# A minibinder against a Hyphomicrobiales transcriptional regulator

We started from a 92-residue minibinder that laid one strand alongside a strand of its target, a transcriptional regulator protein from Hyphomicrobiales, and rested two helices on the neighbouring surface.

The target: MALETTRFDIQNYIKTHEDQTGYLDAVLEDGDPALIAAAIGDIARARGASQFAKDSGLSRETIYKVFRPGGNPTLDTIAKAVKVLGLRLSLAPASNSTKGPI

The starting binder: MELKLFKAIIDEKYGDNELLITVENLKTGEIKQYIIDKESFILLKAQVRYQLRNLGIKKEWSDENLAIFAMVKTSGDKKATEELIKEMKKLN

Predicted complex (target, then binder):
């Protein structure tokens, strides 16, 4: 019996709004900020890049350029993108940081 | 602790920036293979951790076990998925 090999695509795994917001939240909680841009790009593709651009107020060109592996989006660009998902940027203590105020 | 229902092998040298993931169902002997790029796999693991947390499963799982969950769940085999979740909750 021959083995079947399938190409796995994350877009097929994050089809609903809830999947997309949970995906991004999990990427942020993992603590590797380099993945944030790529995750937002995955979500943009899953929702349709043209529609995501319309909803976020970003151009399609900007989305393709900055929301990819190795992309460098500005904080403003990230804030606009996550707002589409009903999210806002915030800061929290790192899970492995126990230093309090002096 | 390892899962008893499934086993996975991740071939990190399969191709340039790609992984080959082989999943065996240990009850049936069925074997399936999946190709995923390395960055997508990192992101997939984050999504799987989210889904497991929603199920109350907070244990830290190996890359192989995270891949198993993703591949079994997306296969559409609801019974296999339910059995896997039950095992993971037991090991949690």
């Amino acid at each position: 019996m021959a083995l079947e090999t399938t190409r796995f695509d994350i877009q097929n795994y994050i089809k609903t709004h809830e999947d997309q917001t949970g995906y991004l939240d999990a990427v942020l909680e993992d603590g590797d900020p380099a993945l944030i841009a790529a995750a937002i790009g995955d979500i943009a593709r899953a929702r349709g890049a043209s529609q995501f651009a319309k909803d976020s107020g970003l151009s399609r060109e900007t989305i393709y350029k900055v929301f990819r592996p190795g992309g460098n989006p500005t904080l403003d660009t990230i804030a606009k993108a996550v707002k589409v998902l009903g999210l806002r940027l915030s800061l929290a203590p790192a899970s492995n940081s126990t230093k309090g105020p002096i | 602790m390892e899962l008893k229902l499934f086993k996975a092998i991740i071939d990190e040298k399969y191709g340039d920036n790609e992984l080959l993931i082989t999943v065996e169902n240990l009850k049936t002997g069925e074997i399936k293979q999946y190709i995923i790029d390395k960055e997508s796999f990192i992101l997939l693991k984050a999504q799987v951790r989210y889904q497991l947390r929603n199920l109350g499963i907070k244990k830290e799982w190996s890359d192989e076990n995270l891949a198993i969950f993703a591949m079994v769940k997306t296969s559409g085999d609801k019974k296999a998925t339910e059995e896997l979740i039950k095992e993971m909750k037991k090991l949690n």

The binder's third strand paired with the backbone of target T6 and F8. Its first helix lay across target Y23, A26 and L35, and its second reached target F8 and Y13.

All structures and outcomes were computed rather than measured, each effect coming from a comparison of predicted interfaces. Every candidate was made from the incumbent, the best design so far, and judged against it. Mutations always refer to the binder.

## The strands and the first helix

The first candidate carried L20Y and Q51M. Binder L20 grazed target T5, while Q51 had no steady partner. When we put both in, predicted affinity held. The tyrosine made no lasting contact and the methionine only brushed target Y13, so the starting design stayed.

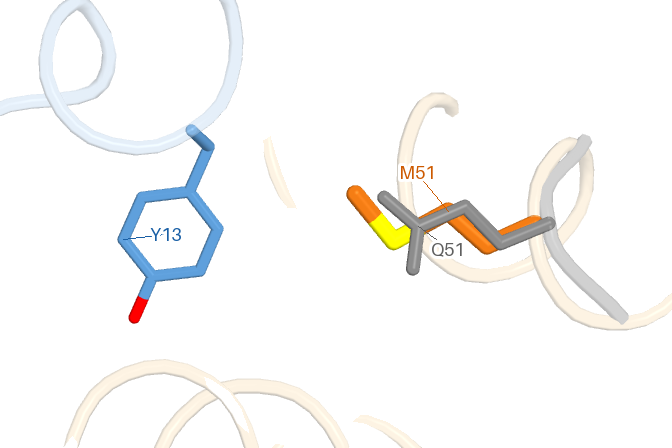
Q51M beside target Y13, with the old side chain in gray, the new one in orange and target residues in blue. These views use one predicted model apiece and draw its polar contacts as dashes; a bond that most other predictions lack is treated as absent in the text.

Next came L20N, at that same fringe, and Q33S. Binder Q33 lay against target L3 and T5 and hydrogen-bonded to T5. With the incumbent as the baseline, the pair left modelled affinity about level, and neither was kept. Serine preserved those contacts and the backbone bond to target T6, suggesting that a small polar residue could do the job.

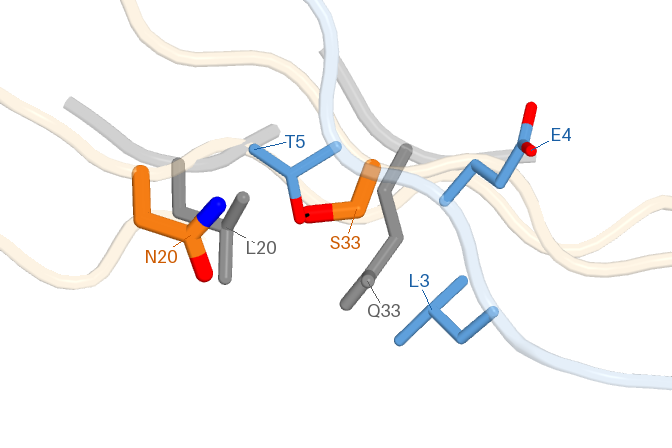
Q33S and L20N with target L3, E4 and T5.

K32R changed a lysine that skimmed target E4. This form was predicted to perform on a par with the incumbent, which stayed. Arginine offered the same charge and the same faint contact.

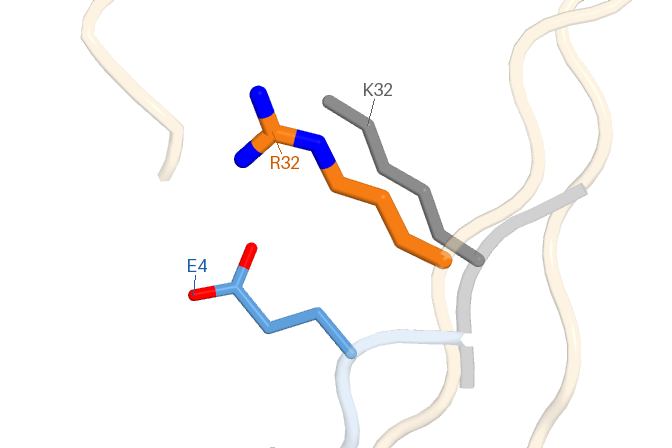
K32R beside target E4.

A46K and Y50H took us to the first helix, where both old residues touched target A26 and the tyrosine also covered G22. Bearing these mutations, the binder was predicted to bind far more strongly, and it became the incumbent. Lysine reached target L35 and formed a salt bridge with D30, while histidine added target D25 to the tyrosine's contacts. Longer reach from position 46 plausibly helped, though neither mutation was tested alone.

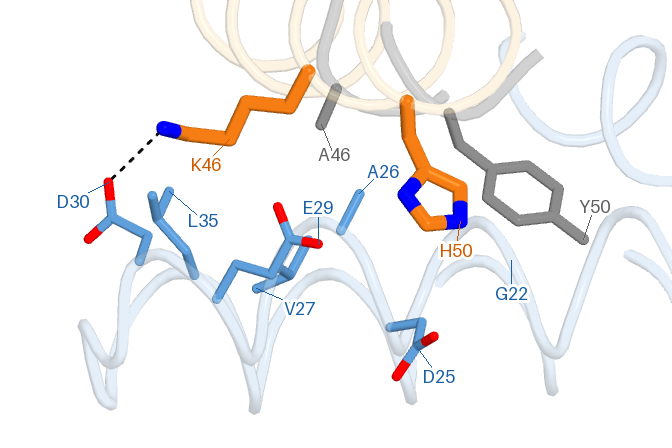
A46K and Y50H among target G22, D25, A26, D30 and L35.

## The strand pair and the helical face

Then came E18M and A70M. Binder E18 formed a salt bridge with target R7, and A70 sat against target Y13. In the prediction, this variant looked like a worse binder, and it was dropped. The salt bridge vanished and both methionines made only glancing contacts, so either change could have been responsible.

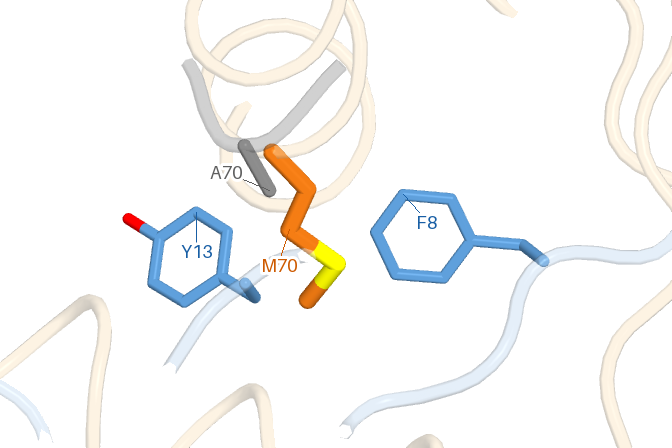
A70M beside target F8 and Y13.

Another candidate paired A70M with Q33M, replacing the glutamine hydrogen-bonded to target T5. When these went in, predicted affinity fell sharply, and the incumbent stood. Binder M70 still touched target Y13, but M33 lost target L3, the hydrogen bond to T5 and the backbone bond to E4. Methionine lacks glutamine's amide, which may have loosened the strand pairing.

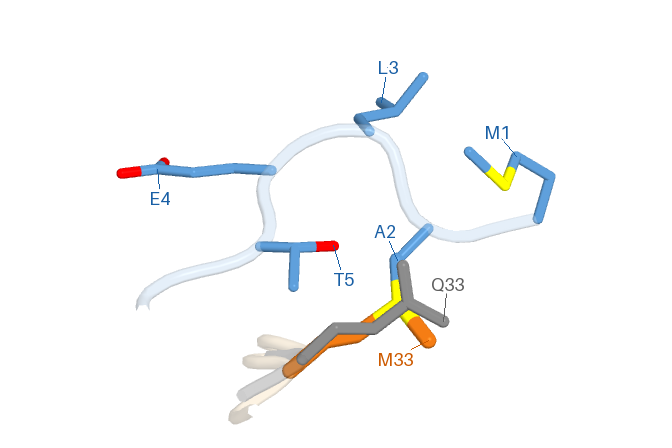
Q33M along target residues M1 to T5.

L43F enlarged a leucine nestled against target Y23 and L35. Relative to the incumbent, it lowered computed affinity and was discarded. Phenylalanine kept both partners and added target V27, so the contacts did not explain the loss. Perhaps the rigid ring fitted less comfortably.

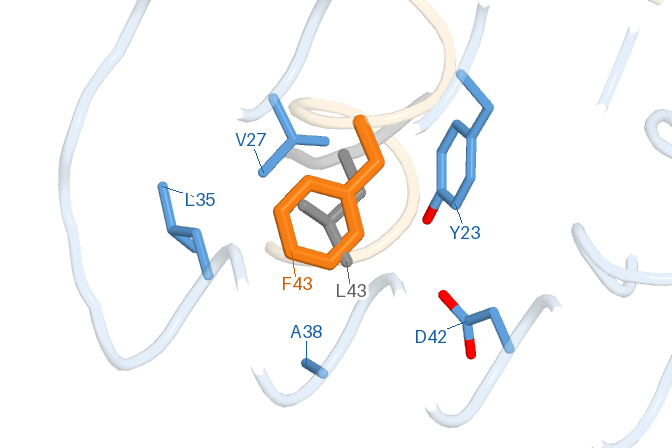
L43F among target Y23, V27, L35, A38 and D42.

Y34F removed the hydroxyl from a ring resting on target F8. This form performed about as well as the incumbent in the prediction and was not kept. The ring contact survived, so the hydroxyl apparently mattered little.

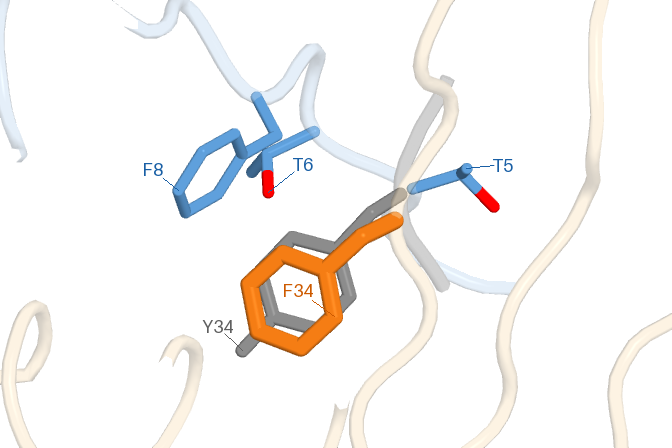
Y34F with target T5, T6 and F8.

## The target's aromatic patch and its flanks

T74N altered a second-helix threonine that touched target F8. With this mutation, the binder was expected to bind much more strongly, and it took over as incumbent. Asparagine met both target F8 and Y13, and spanning the two rings with its flat amide was a likely source of the gain.

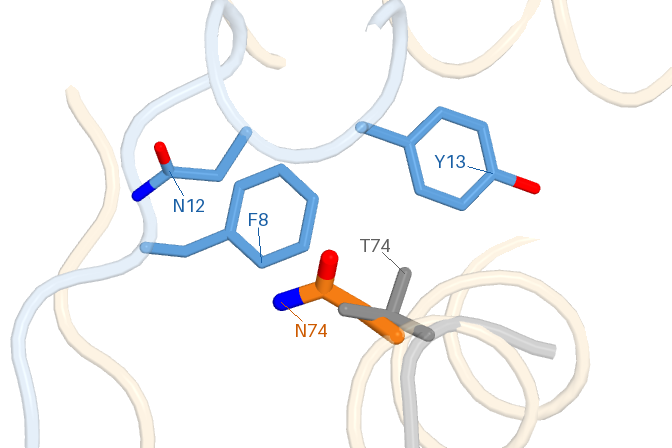
T74N with target F8, N12 and Y13.

L44Y arrived with Q47L. Binder L44 sat among target F8, I10 and Y13, while Q47 touched target Y13 and Y23 and hydrogen-bonded to the backbone of D19 and Y23. As modelled, the variant looked like a far worse binder and was dropped. The new tyrosine lost target Y13, and the new leucine lost both hydrogen bonds. Crowding at 44, or giving up bonds at 47 without gaining contacts, might account for it.

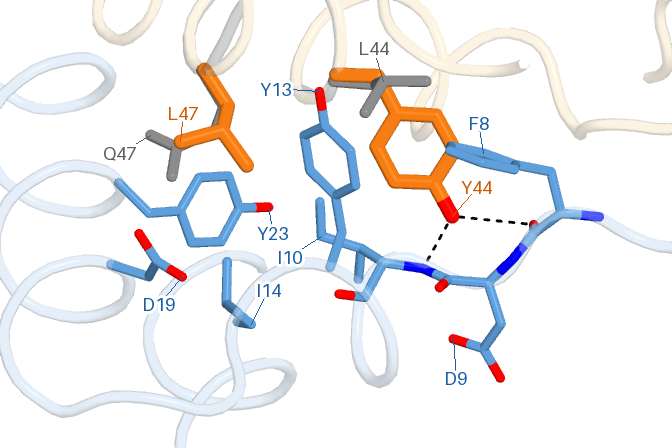
Q47L and L44Y among target F8, I10, Y13, D19 and Y23.

R53E and N74S changed an arginine salt-bridged to target E29 and the asparagine spanning target F8 and Y13. When we introduced them, predicted affinity dropped steeply, so both old residues stayed. Glutamate, sharing its former partner's charge, made no steady contact, and serine reached only target F8. Either loss could have mattered.

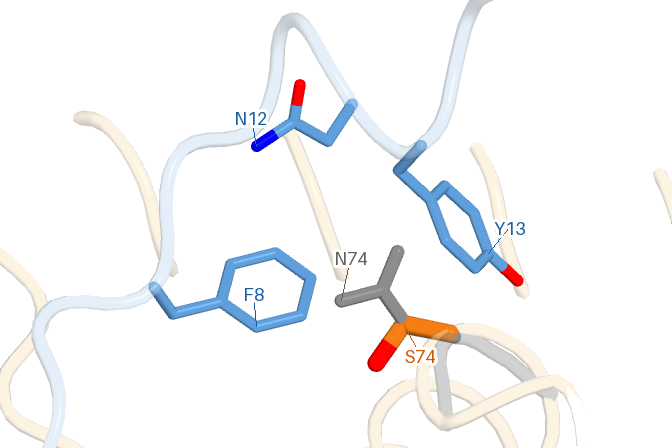
N74S with target F8, N12 and Y13.

Q33R revisited the glutamine on target L3 and T5, while E39A trimmed a glutamate lying against target P69. Compared with the incumbent, they lowered modelled affinity and were set aside. Arginine lacked the hydrogen bond to target T5, and alanine moved onto target Y23. The binder had shifted, pulling its L44 off target I10 and Y13 and bringing its D37 near target D42, a probably unfavourable meeting of like charges.

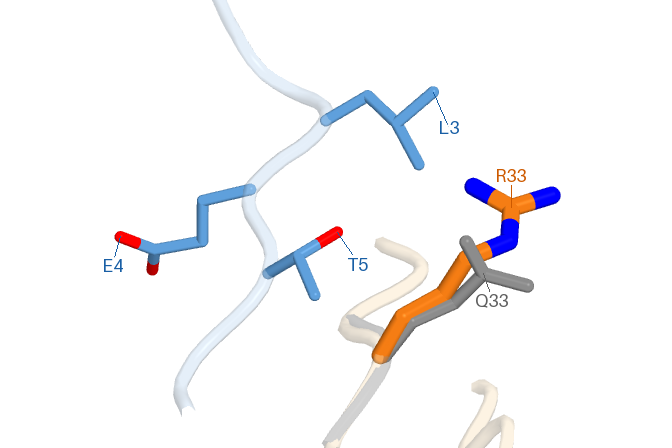
Q33R with target L3, E4 and T5, the old binder laid onto the new pose.

E39I and K73R followed, at residues touching target P69 and Y13 respectively. This form was predicted to outperform the incumbent and replaced it. Isoleucine stayed on target P69, a natural partner for a nonpolar side chain. Arginine kept target Y13, hydrogen-bonded to its backbone and formed a salt bridge with target D19. Those bonds offered a plausible explanation, though the isoleucine may have shared the credit.

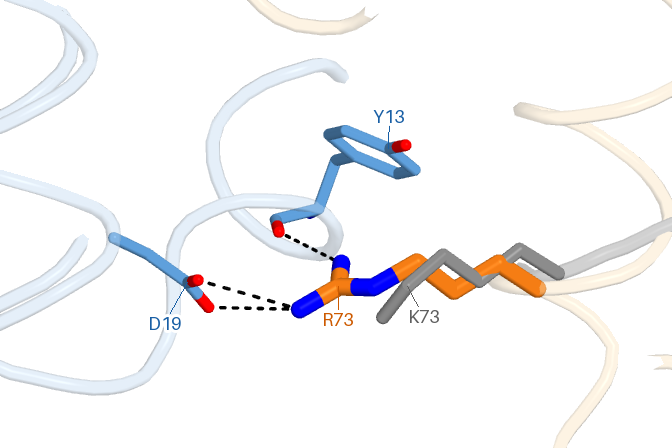
K73R with target Y13 and D19.

## The two helices around target Y13 and Y23

I36L changed an isoleucine on target F8, and Q47H replaced the glutamine bonded to the backbone of target D19 and Y23. Carrying both, the binder bound with about the same predicted strength, and the incumbent remained. Leucine kept target F8. Histidine gave up the hydrogen bonds but lay against target Y13, D19, G22 and Y23, perhaps an even trade.

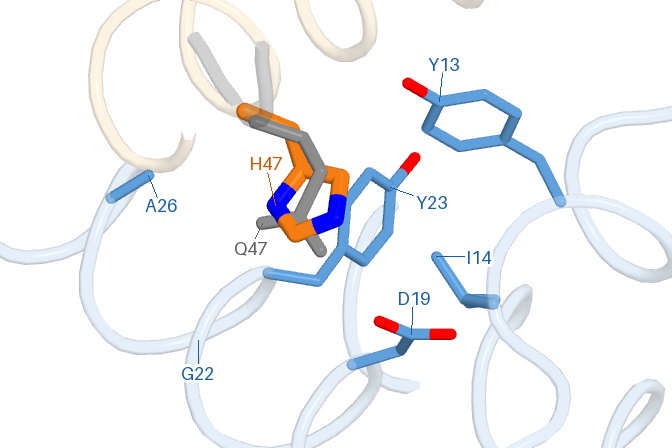
Q47H among target Y13, D19, G22 and Y23.

Q33M returned alongside L43Y. The glutamine still bonded to target T5, and the leucine sat among target Y23, V27 and L35. The computed variant looked like a much poorer binder and was discarded. Methionine again lost the hydrogen bond, and in a shifted pose the tyrosine left target V27 and L35 for I10 and G22. Together with L43F, this suggested that the site disfavoured rings.

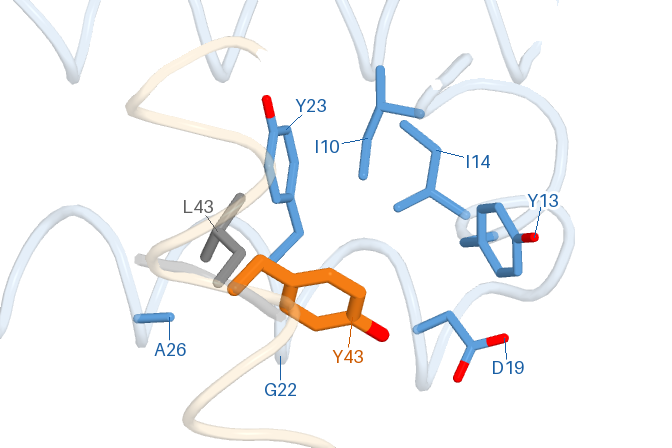
L43Y with target I10, G22 and Y23, the old binder laid onto the new pose.

F69V shrank a residue that only brushed target Y13. When it went in, expected affinity fell, so phenylalanine stayed. Valine had no steady contact, and binder R73 lost its bond to the backbone of target Y13. The ring may have helped to position that arginine.

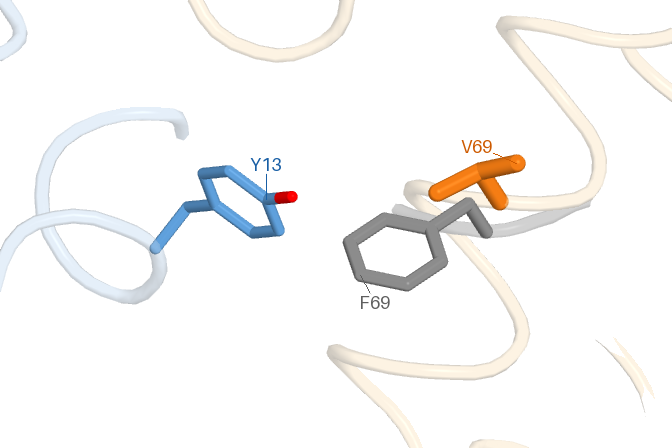
F69V beside target Y13.

L44K and M71R replaced a leucine touching target F8, I10 and Y13 and a methionine touching target F8. Against the incumbent baseline, they greatly lowered predicted affinity and were dropped. The binder could no longer be placed reliably, leaving no contacts to interpret. Burying two positive charges against a hydrophobic patch was presumably costly.

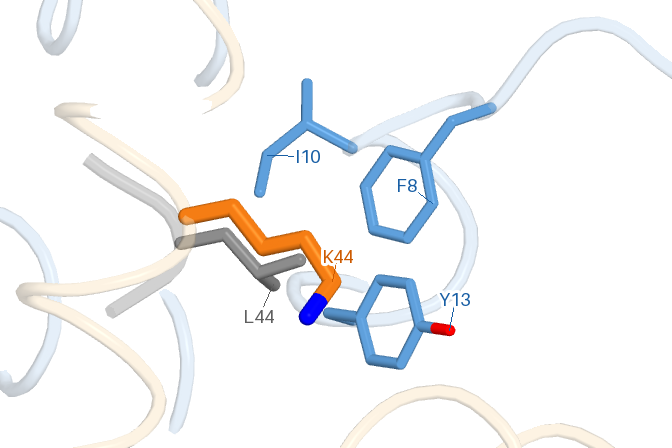
L44K with target F8, I10 and Y13.

K46I came with Q47F. The lysine touched target V27 and bridged to D30, while the glutamine met target Y13 and Y23 and held its backbone bonds. This form was predicted to perform better than the incumbent and was kept. Isoleucine covered target A26, V27 and D30, and phenylalanine spread across target Y13, I14, D19, G22 and Y23. Their combined packing apparently outweighed the lost salt bridge and hydrogen bonds.

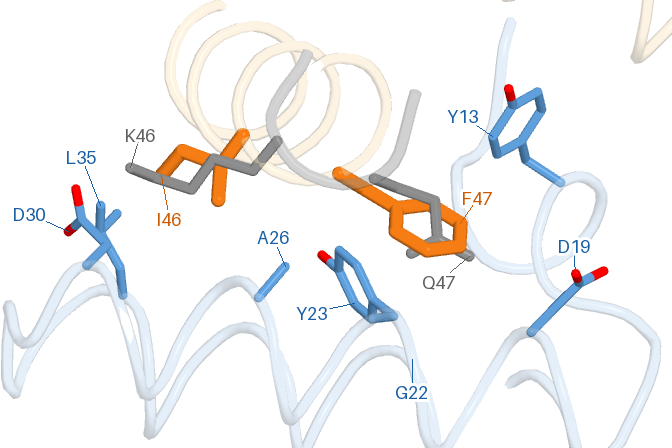
Q47F and K46I among target Y13, D19, G22, Y23, A26 and D30.

## The whole interface

That candidate was the best overall, predicted to bind far better than the start. It carried E39I, A46I, Q47F, Y50H, K73R and T74N.

Its sequence: MELKLFKAIIDEKYGDNELLITVENLKTGEIKQYIIDKISFILLKIFVRHQLRNLGIKKEWSDENLAIFAMVRNSGDKKATEELIKEMKKLN

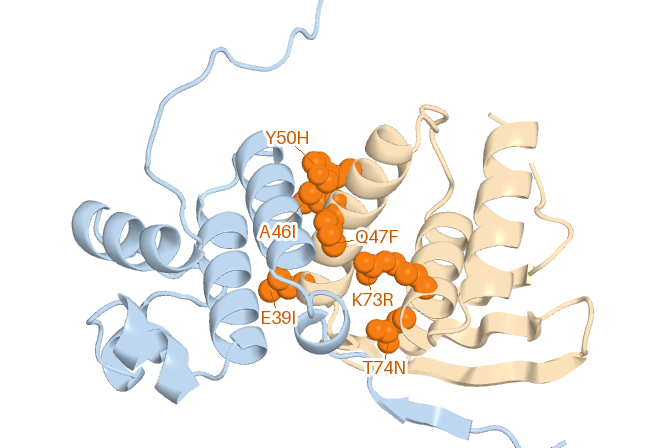
The final complex, with the target in pale blue, the binder in pale orange and side chains that differ from the start as orange spheres.

So what did this target want? Along its strand, the predictions favoured backbone pairing through binder positions 33 and 35, with glutamine or serine at 33 to hydrogen-bond to target T5. In the binder's first helix, they favoured leucines at 43 and 44, and isoleucine at 46 together with phenylalanine at 47. Isoleucine at 39 and histidine at 50 also belonged to favoured pairs.

In the binder's second helix, asparagine at 74, spanning target F8 and Y13, gave the clearest single predicted gain. Arginine at 73 reached target D19, apparently supported by phenylalanine at 69. At the edges, binder E18 and R53 matched the charges of target R7 and E29.

The predictions argued against a ring at binder position 43 or valine at 69. With less certainty, because those mutations came in pairs, they also argued against methionine or arginine at 33, tyrosine at 44, methionine at 70, positive charges at 44 and 71, and breaking either edge salt bridge.